# Mutating a minibinder against the glyoxalase-family protein MCEE

The target was the glyoxalase/bleomycin resistance protein/dioxygenase MCEE (epi).

Target sequence: MGAVDHVGIASESIESAMAFWEILGFVPLQTHVNDEQGVKIKMLESPGSPTRIELLEPLGPDTPVGRFISRRGAGIQQLAIRVENIEESIARLVESGVRMVDQRPANGTEGSRIAFVHPSSTGGVLVELVEHAD

Starting minibinder: PALTAADLAFLDRQIAKLRRRFPGKSERFWRELKENLEAFWRQHSAEHGHHHGPAGEELVEEFFDIPAMR

Predicted complex (target, then binder):
Amino acid sequence: MGAVDHVGIASESIESAMAFWEILGFVPLQTHVNDEQGVKIKMLESPGSPTRIELLEPLGPDTPVGRFISRRGAGIQQLAIRVENIEESIARLVESGVRMVDQRPANGTEGSRIAFVHPSSTGGVLVELVEHAD
Amino acid sequence: PALTAADLAFLDRQIAKLRRRFPGKSERFWRELKENLEAFWRQHSAEHGHHHGPAGEELVEEFFDIPAMR
Repeated sequence: MGAVDHVGIASESIESAMAFWEILGFVPLQTHVNDEQGVKIKMLESPGSPTRIELLEPLGPDTPVGRFISRRGAGIQQLAIRVENIEESIARLVESGVRMVDQRPANGTEGSRIAFVHPSSTGGVLVELVEHAD
Repeated sequence: PALTAADLAFLDRQIAKLRRRFPGKSERFWRELKENLEAFWRQHSAEHGHHHGPAGEELVEEFFDIPAMR
């Protein structure tokens, strides 16, 4: 049984984007920088929302998030679905003919494991499966 | 179905182009990308045929961008 874990939102500036979310009661957690992928990441959470908001700022135009913004504008970039057992979830999706980007889990933040589903199988949405540690 | 020799050669050429553009990525990154891309291409080719021109190149570029979101 899956649950919505977070929504990833591409933005030209996390600082600019924060004001709206703070008005609605979201508070920032720790900021992370992923130099390999050229992205600054800030998770936001609120007691009124079991789903978190993940703000993504590109460190440059020729990065995955930078290219996303150039092609599609700022906005929702990914939807993350929390799963209990990521290997089992991947196996069931593959068995059903779903096209995966990742055939095996990769490491995520804070000990999580993740795998992306190809948008051609989801109606155009980049879906991230996430299994949290514990 | 297995990938053809032409498929493997095409994918290797695309990965080589990406490696030159992104020399800082680890060998593990490239190995995992190759495995995942081959699995995807096998499924794609079974439904849509084998495309080694501009459309196929664009598909590889889009595929490359997804893993970079980690």

All structures and binding changes described here were computed by a prediction model, not measured.

## Round 1: N36I

N36I was predicted to be deleterious. In the binder's second helix, N36 had rested against target V101 and D102, hydrogen bonding to D102 and the backbone of Q103. The isoleucine variant could not be placed reliably on the target, plausibly because its side chain can make neither bond. The starting sequence remained the working design.

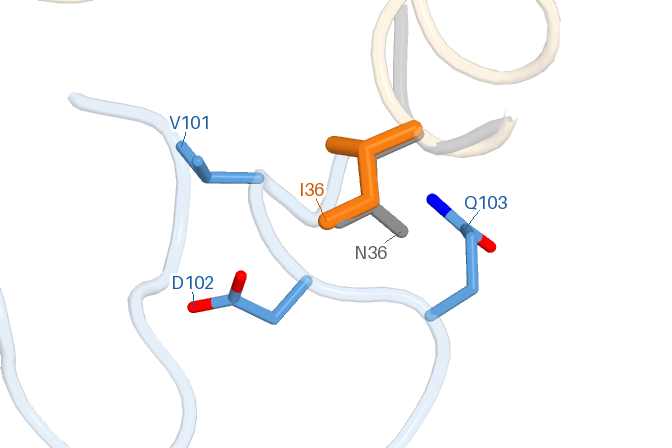
N36I overlaid on the earlier pose near target V101, D102 and Q103, with the old side chain in gray, the new one in orange and target residues in blue. These views use one predicted model apiece and draw its polar contacts as dashes; the text goes by what most predictions agree on, which may be fewer bonds.

## Round 2: A39R

With A39R, the modelled interaction got weaker, and the mutation was dropped. A39, about a turn further along helix 2, had sat against target Q103. The arginine variant had no dependable binding geometry, so it is only an inference that a long, charged side chain fits poorly where a methyl group had been.

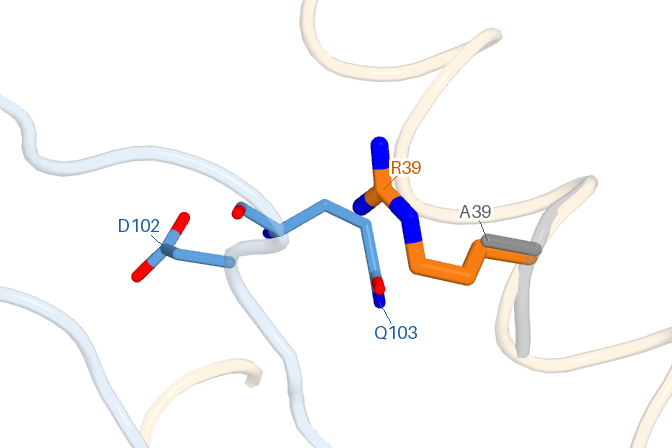
A39R superimposed on the earlier pose, beside target D102 and Q103.

## Round 3: E47Q/R70M

E47Q/R70M was predicted to be neutral and was not kept. Binder E47, in helix 2, had formed a salt bridge with target R99, whereas glutamine made no lasting contact. The binder's terminal R70 had paired with target D102, touched A106 and I114, and hydrogen bonded through its backbone to N34. Methionine lay against target T109 instead.

Meanwhile, binder E61 gained a salt bridge to target R71, binder E62 a hydrogen bond to target H118, and binder D65 a contact with target P64. These gains may have offset the losses.

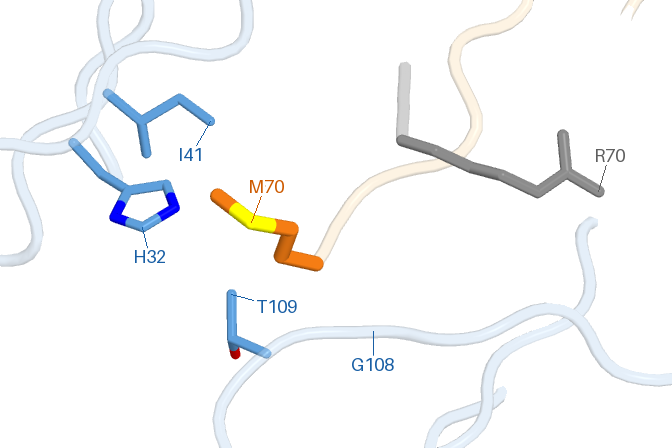
R70M with the old binder laid onto the new pose, among target H32, I41, G108 and T109.

## Round 4: R21H

The R21H variant was expected to be a weaker binder and was set aside. R21, in binder helix 1, had been close to target R67, so removing one of two neighboring positive charges might have seemed helpful. Yet the model could not settle on a placement for the variant, and the contacts do not explain why.

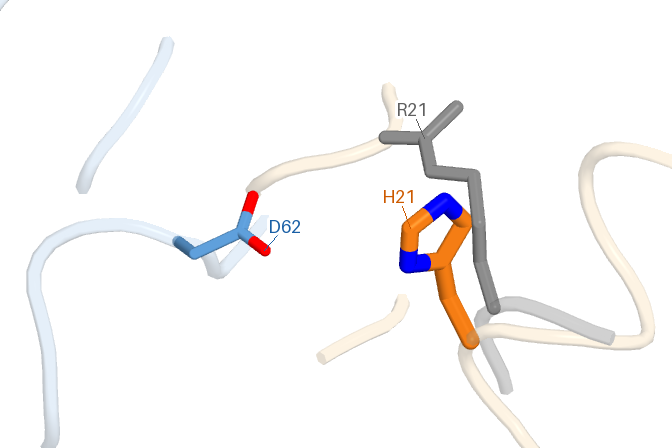
R21H overlaid on the earlier pose, with target D62.

## Round 5: K17E/F63M

K17E/F63M strengthened the modelled interaction and became the working design. Position 17, in binder helix 1, made no persistent target contact as either residue. In helix 3, F63 had touched target V101 and H118, and methionine kept only V101.

Elsewhere, binder E61 paired with target R71, binder E62 hydrogen bonded to target H118, and binder D65 met target P64. Binder K25 lost its hydrogen bond to the backbone of target E36. Because the mutations arrived together, this round could not credit either one.

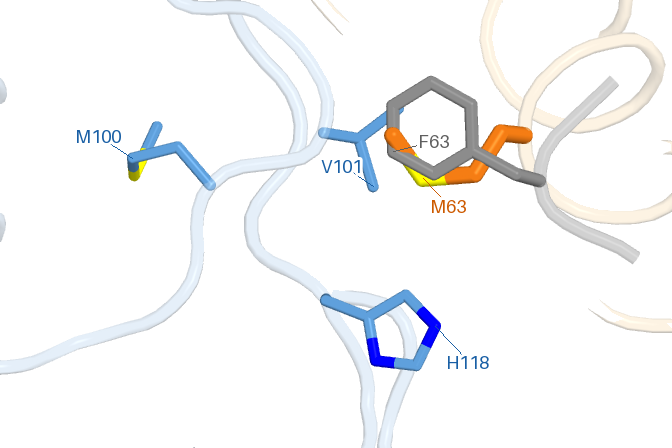
F63M beside target M100, V101 and H118.

## Round 6: P67S

P67S was predicted to be strongly beneficial and was carried forward. The proline, in binder helix 3, had leaned on target V101, which serine only grazed. Around it, binder N36 gained contact with target D102, binder D65 with target R67, and the backbone of binder M69 hydrogen bonded to target Q37. Binder A68 lost contact with target P64.

Proline restricts the backbone and lacks an amide hydrogen, so replacing it may have let the end of the helix seat better, with little direct contribution from serine.

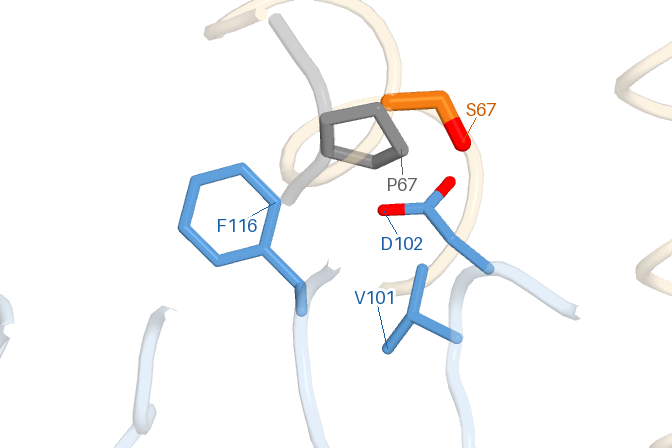
P67S with target V101, D102 and F116.

## Round 7: M69Y

M69Y weakened the modelled interaction, so methionine stayed. Near the end of binder helix 3, M69 had contacted target P64 and Q77, with its backbone bonded to Q37. Tyrosine kept all of this, reached target V65, F116 and L126, and hydrogen bonded to Q77. Binder N36 also gained a hydrogen bond to target D102, while binder R70 stopped resting against that residue.

The added contacts do not account for the result. A rigid, polar-tipped ring may suit this largely nonpolar patch less well than flexible methionine.

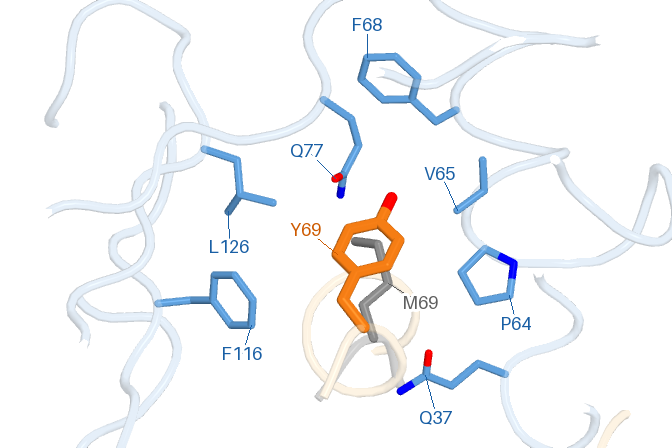
M69Y among target Q37, P64, V65, F68, Q77, F116 and L126.

## Round 8: F40L

F40L was expected to give a weaker binder and was discarded. F40, in helix 2, had spanned target R99 and H118. Leucine reached only R99, and binder N36 lost its packing against target D102. The flat aromatic ring probably covers the arginine and histidine in a way the shorter, branched side chain cannot.

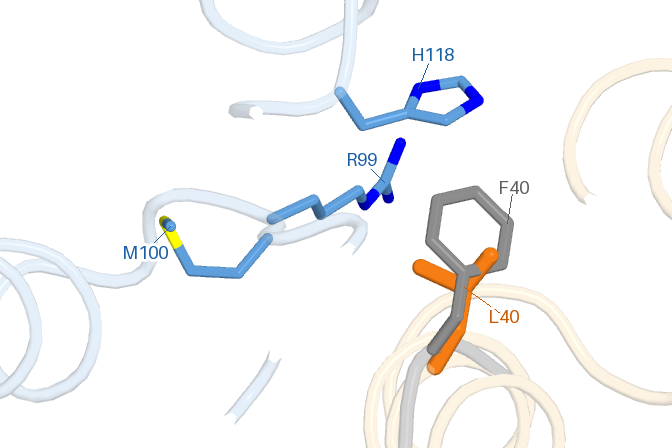
F40L next to target R99, M100 and H118.

## Round 9: E47D

E47D left the modelled interaction essentially unchanged, and the working design kept E47. Aspartate carries the same charge on a shorter side chain, and it lost the salt bridge to target R99 without finding another partner. Together with round 3, this suggested that the helix 2 salt bridge contributed little.

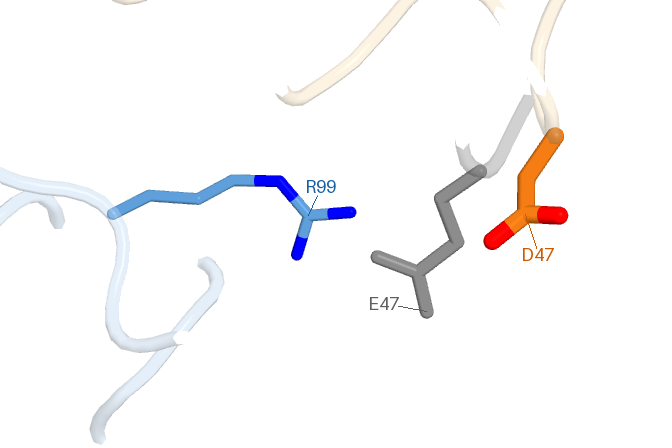
E47D and target R99.

## Round 10: E61A

The prediction for E61A was neutral, and it was not adopted. In the working design at this stage, E61 in helix 3 only skimmed target R67 and R71, and alanine had no regular contact. Such a loose association of charges probably left little to lose.

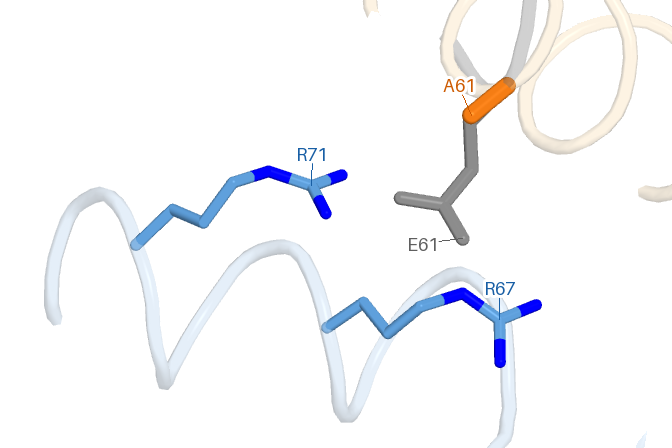
E61A near target R67 and R71.

## Round 11: S67D

S67D was predicted to be strongly deleterious, so serine was retained. Where binder S67 had lightly brushed target V101, aspartate put a negative charge near target D102. Repulsion between the carboxylates is the likely cause, and a hydrogen bond gained between binder N36 and target D102 did not make up for the change.

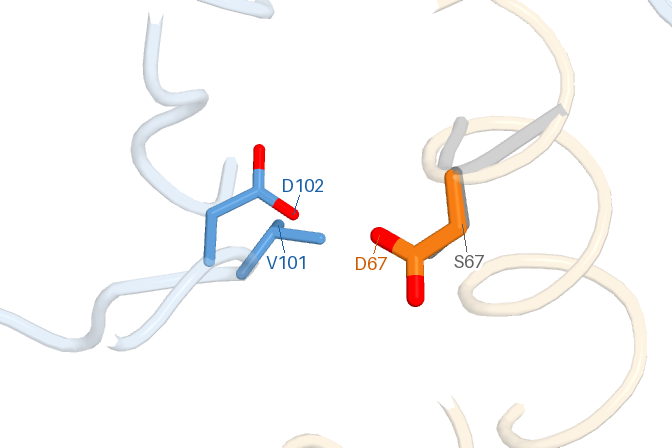
S67D beside target V101 and D102.

## Round 12: K25E/E35L

The modelled interaction got much weaker with K25E/E35L, and neither mutation was kept. K25, in a binder loop, had been in marginal contact with target E36, while E35 in helix 2 had formed a salt bridge with target R104. The variant could not be positioned with confidence. An acid near target E36, the loss of the salt bridge, or both could have been responsible.

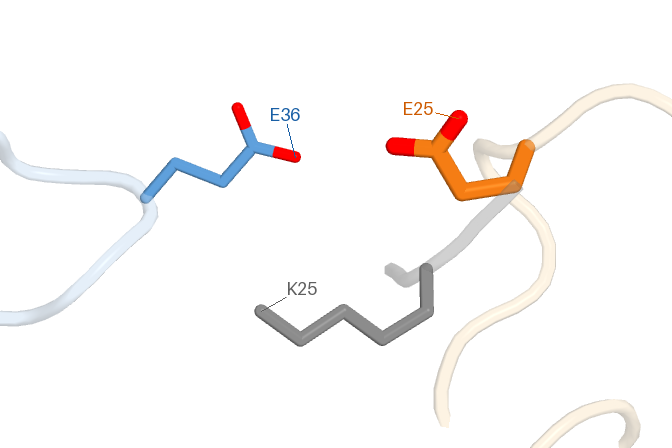
K25E overlaid on the earlier pose, with target E36.

## Round 13: M63F

M63F, a return to the starting residue, was predicted to be beneficial and entered the working design. Both side chains lay against target V101 from helix 3. With phenylalanine, binder I66 gained contact with target P119 and binder M69 with target F116, while binder E62 lost its packing against target H118.

The ring may have helped seat the neighboring hydrophobic residues. The result also hinted that K17E drove the gain in round 5, although P67S had changed the background since then.

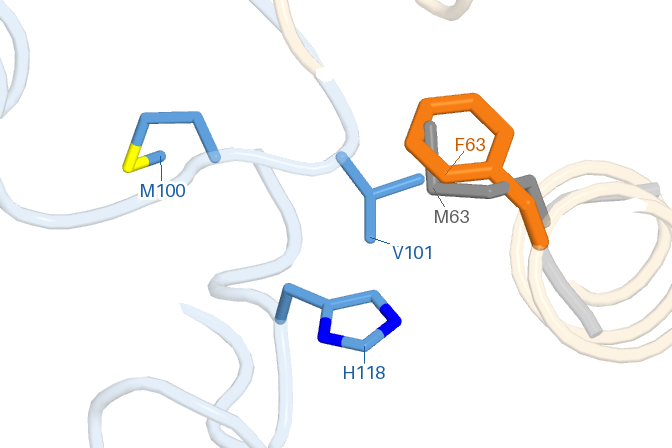
M63F with target M100, V101 and H118.

## Round 14: K25H/E35N

K25H/E35N was expected to make a much weaker binder and was rejected. Binder K25 had again been at the fringe of target E36, with binder E35 paired to target R104, and no trustworthy arrangement emerged for the variant. Unlike round 12, this pair added no acid at position 25. Both pairs removed the same two charges, which suggests that at least one mattered without showing which.

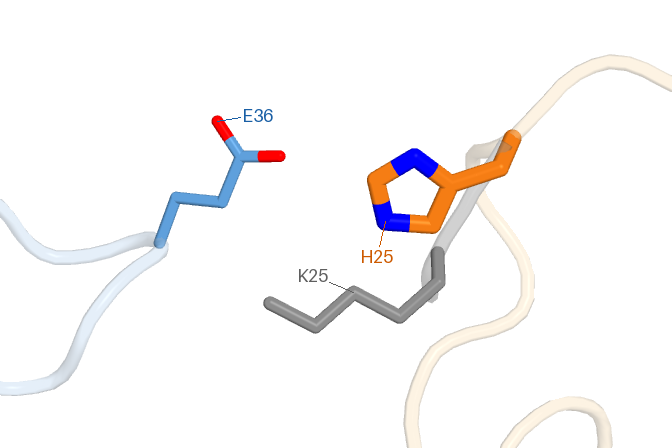
K25H superimposed on the earlier pose, near target E36.

## Round 15: M69Y

Tried again with F63 restored, M69Y was predicted to be strongly deleterious and was left out. Binder M69 now touched target F116 as well as P64 and Q77. Tyrosine preserved these contacts and the backbone bond to target Q37, and added V65, L126 and a hydrogen bond to Q77. In both backgrounds, then, touching more of the target went with a poorer prediction, perhaps because the ring was awkward to accommodate.

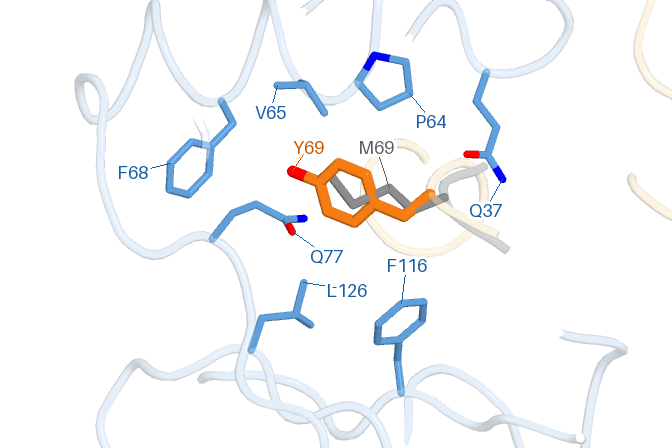
M69Y surrounded by target Q37, P64, V65, F68, Q77, F116 and L126.

## Round 16: G56E

G56E made the modelled interaction stronger and joined the working design. Neither residue at this helix 3 position had a consistent target contact, so the interface offers no direct explanation. Glutamate favors helices much more than glycine does, and it may have steadied the helix carrying binder F63, I66 and M69.

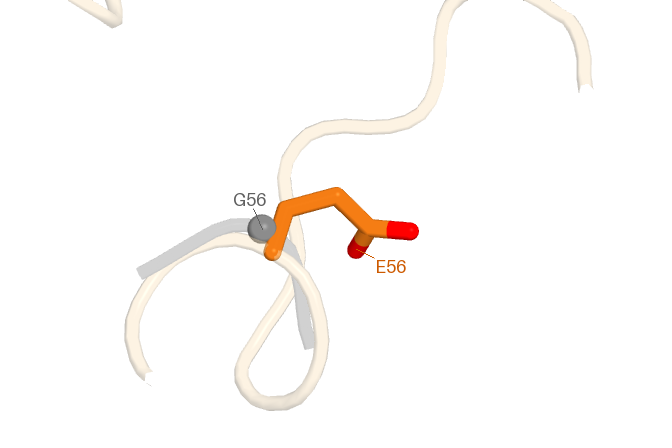
G56E, with no target residue close enough to be drawn.

## Round 17: N36L

With N36L, the design was expected to be a far weaker binder, and asparagine stayed. Binder N36 had contacted target V101 and hydrogen bonded to the backbone of Q103. As with isoleucine in round 1, the variant's placement was uncertain. Two differently shaped hydrophobic residues had now fared poorly, pointing to a need for the polar amide.

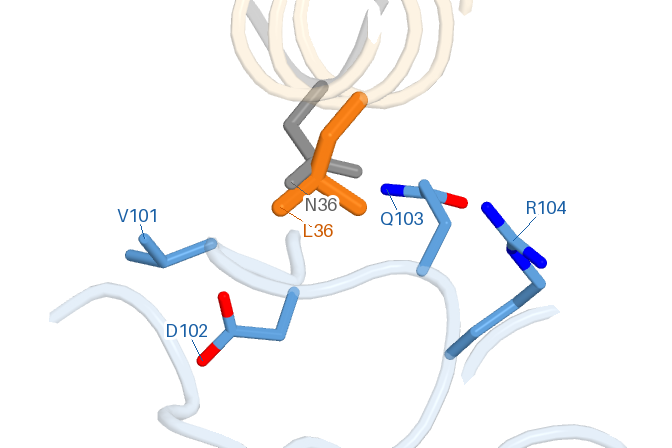
N36L laid onto the earlier pose, near target V101, D102, Q103 and R104.

## Round 18: F40Y

F40Y greatly weakened the modelled interaction and was not kept. Tyrosine touched target R99 and H118 just as phenylalanine had. Binder H44 gained packing and a hydrogen bond with target R99, and binder F63 reached target H118. However, binder Q43 lost its hydrogen bond to the backbone of target G97, and binder D65 lost contact with target P64.

The extra hydroxyl may have nudged helix 2 out of position. Taken with F40L, this suggested a site closely matched to phenylalanine.

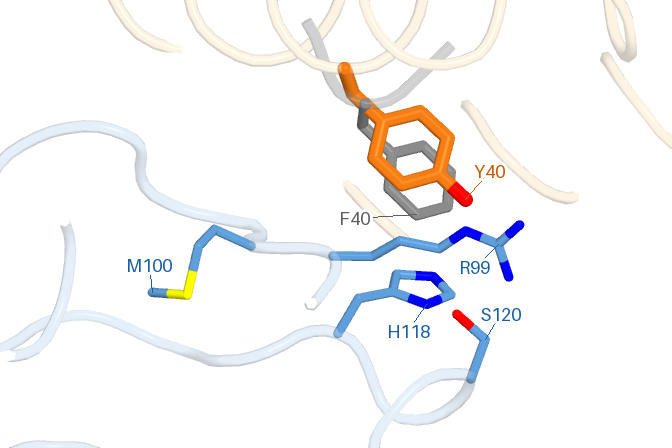
F40Y beside target R99, M100, H118 and S120.

## The final design and what the target wants

The best design was the round 16 variant, which carried K17E/G56E/P67S. It had a confidently modelled interface and was predicted to bind far more strongly than the starting sequence.

Final sequence: PALTAADLAFLDRQIAELRRRFPGKSERFWRELKENLEAFWRQHSAEHGHHHGPAEEELVEEFFDISAMR

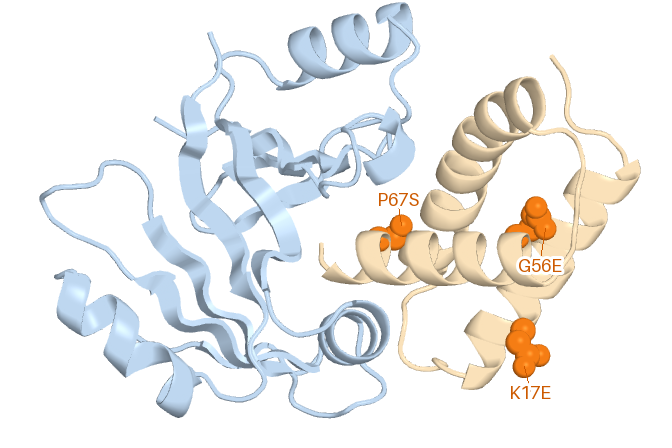
The final complex, with the target in pale blue, the binder in pale orange and the side chains changed by K17E/G56E/P67S as orange spheres.

The predictions favor a hydrophobic face on binder helix 3: F63 on target V101, I66 against target V101, F116, P119 and L126, and M69 against target P64, Q77 and F116. On helix 2, they favor asparagine at 36 to bond with the backbone of target Q103, a small residue at 39, and phenylalanine at 40 across target R99 and H118.

Complementary charges surround this core in the final model, with binder R21 paired to target D62, binder D65 to target R67 and R71, and binder R70 to target D102. Binder E47 and E61 also form salt bridges but tolerated replacement, as did R70 alongside E47Q. Binder D65 and I66 were never mutated, so their importance rests on contacts alone.

The predictions also favor serine at binder position 67 and, away from the interface, glutamate at 56 and possibly 17. They argue against proline or aspartate at 67, isoleucine or leucine at 36, arginine at 39, leucine at 40, tyrosine at 40 or 69, histidine at 21, and replacing K25 and E35 together.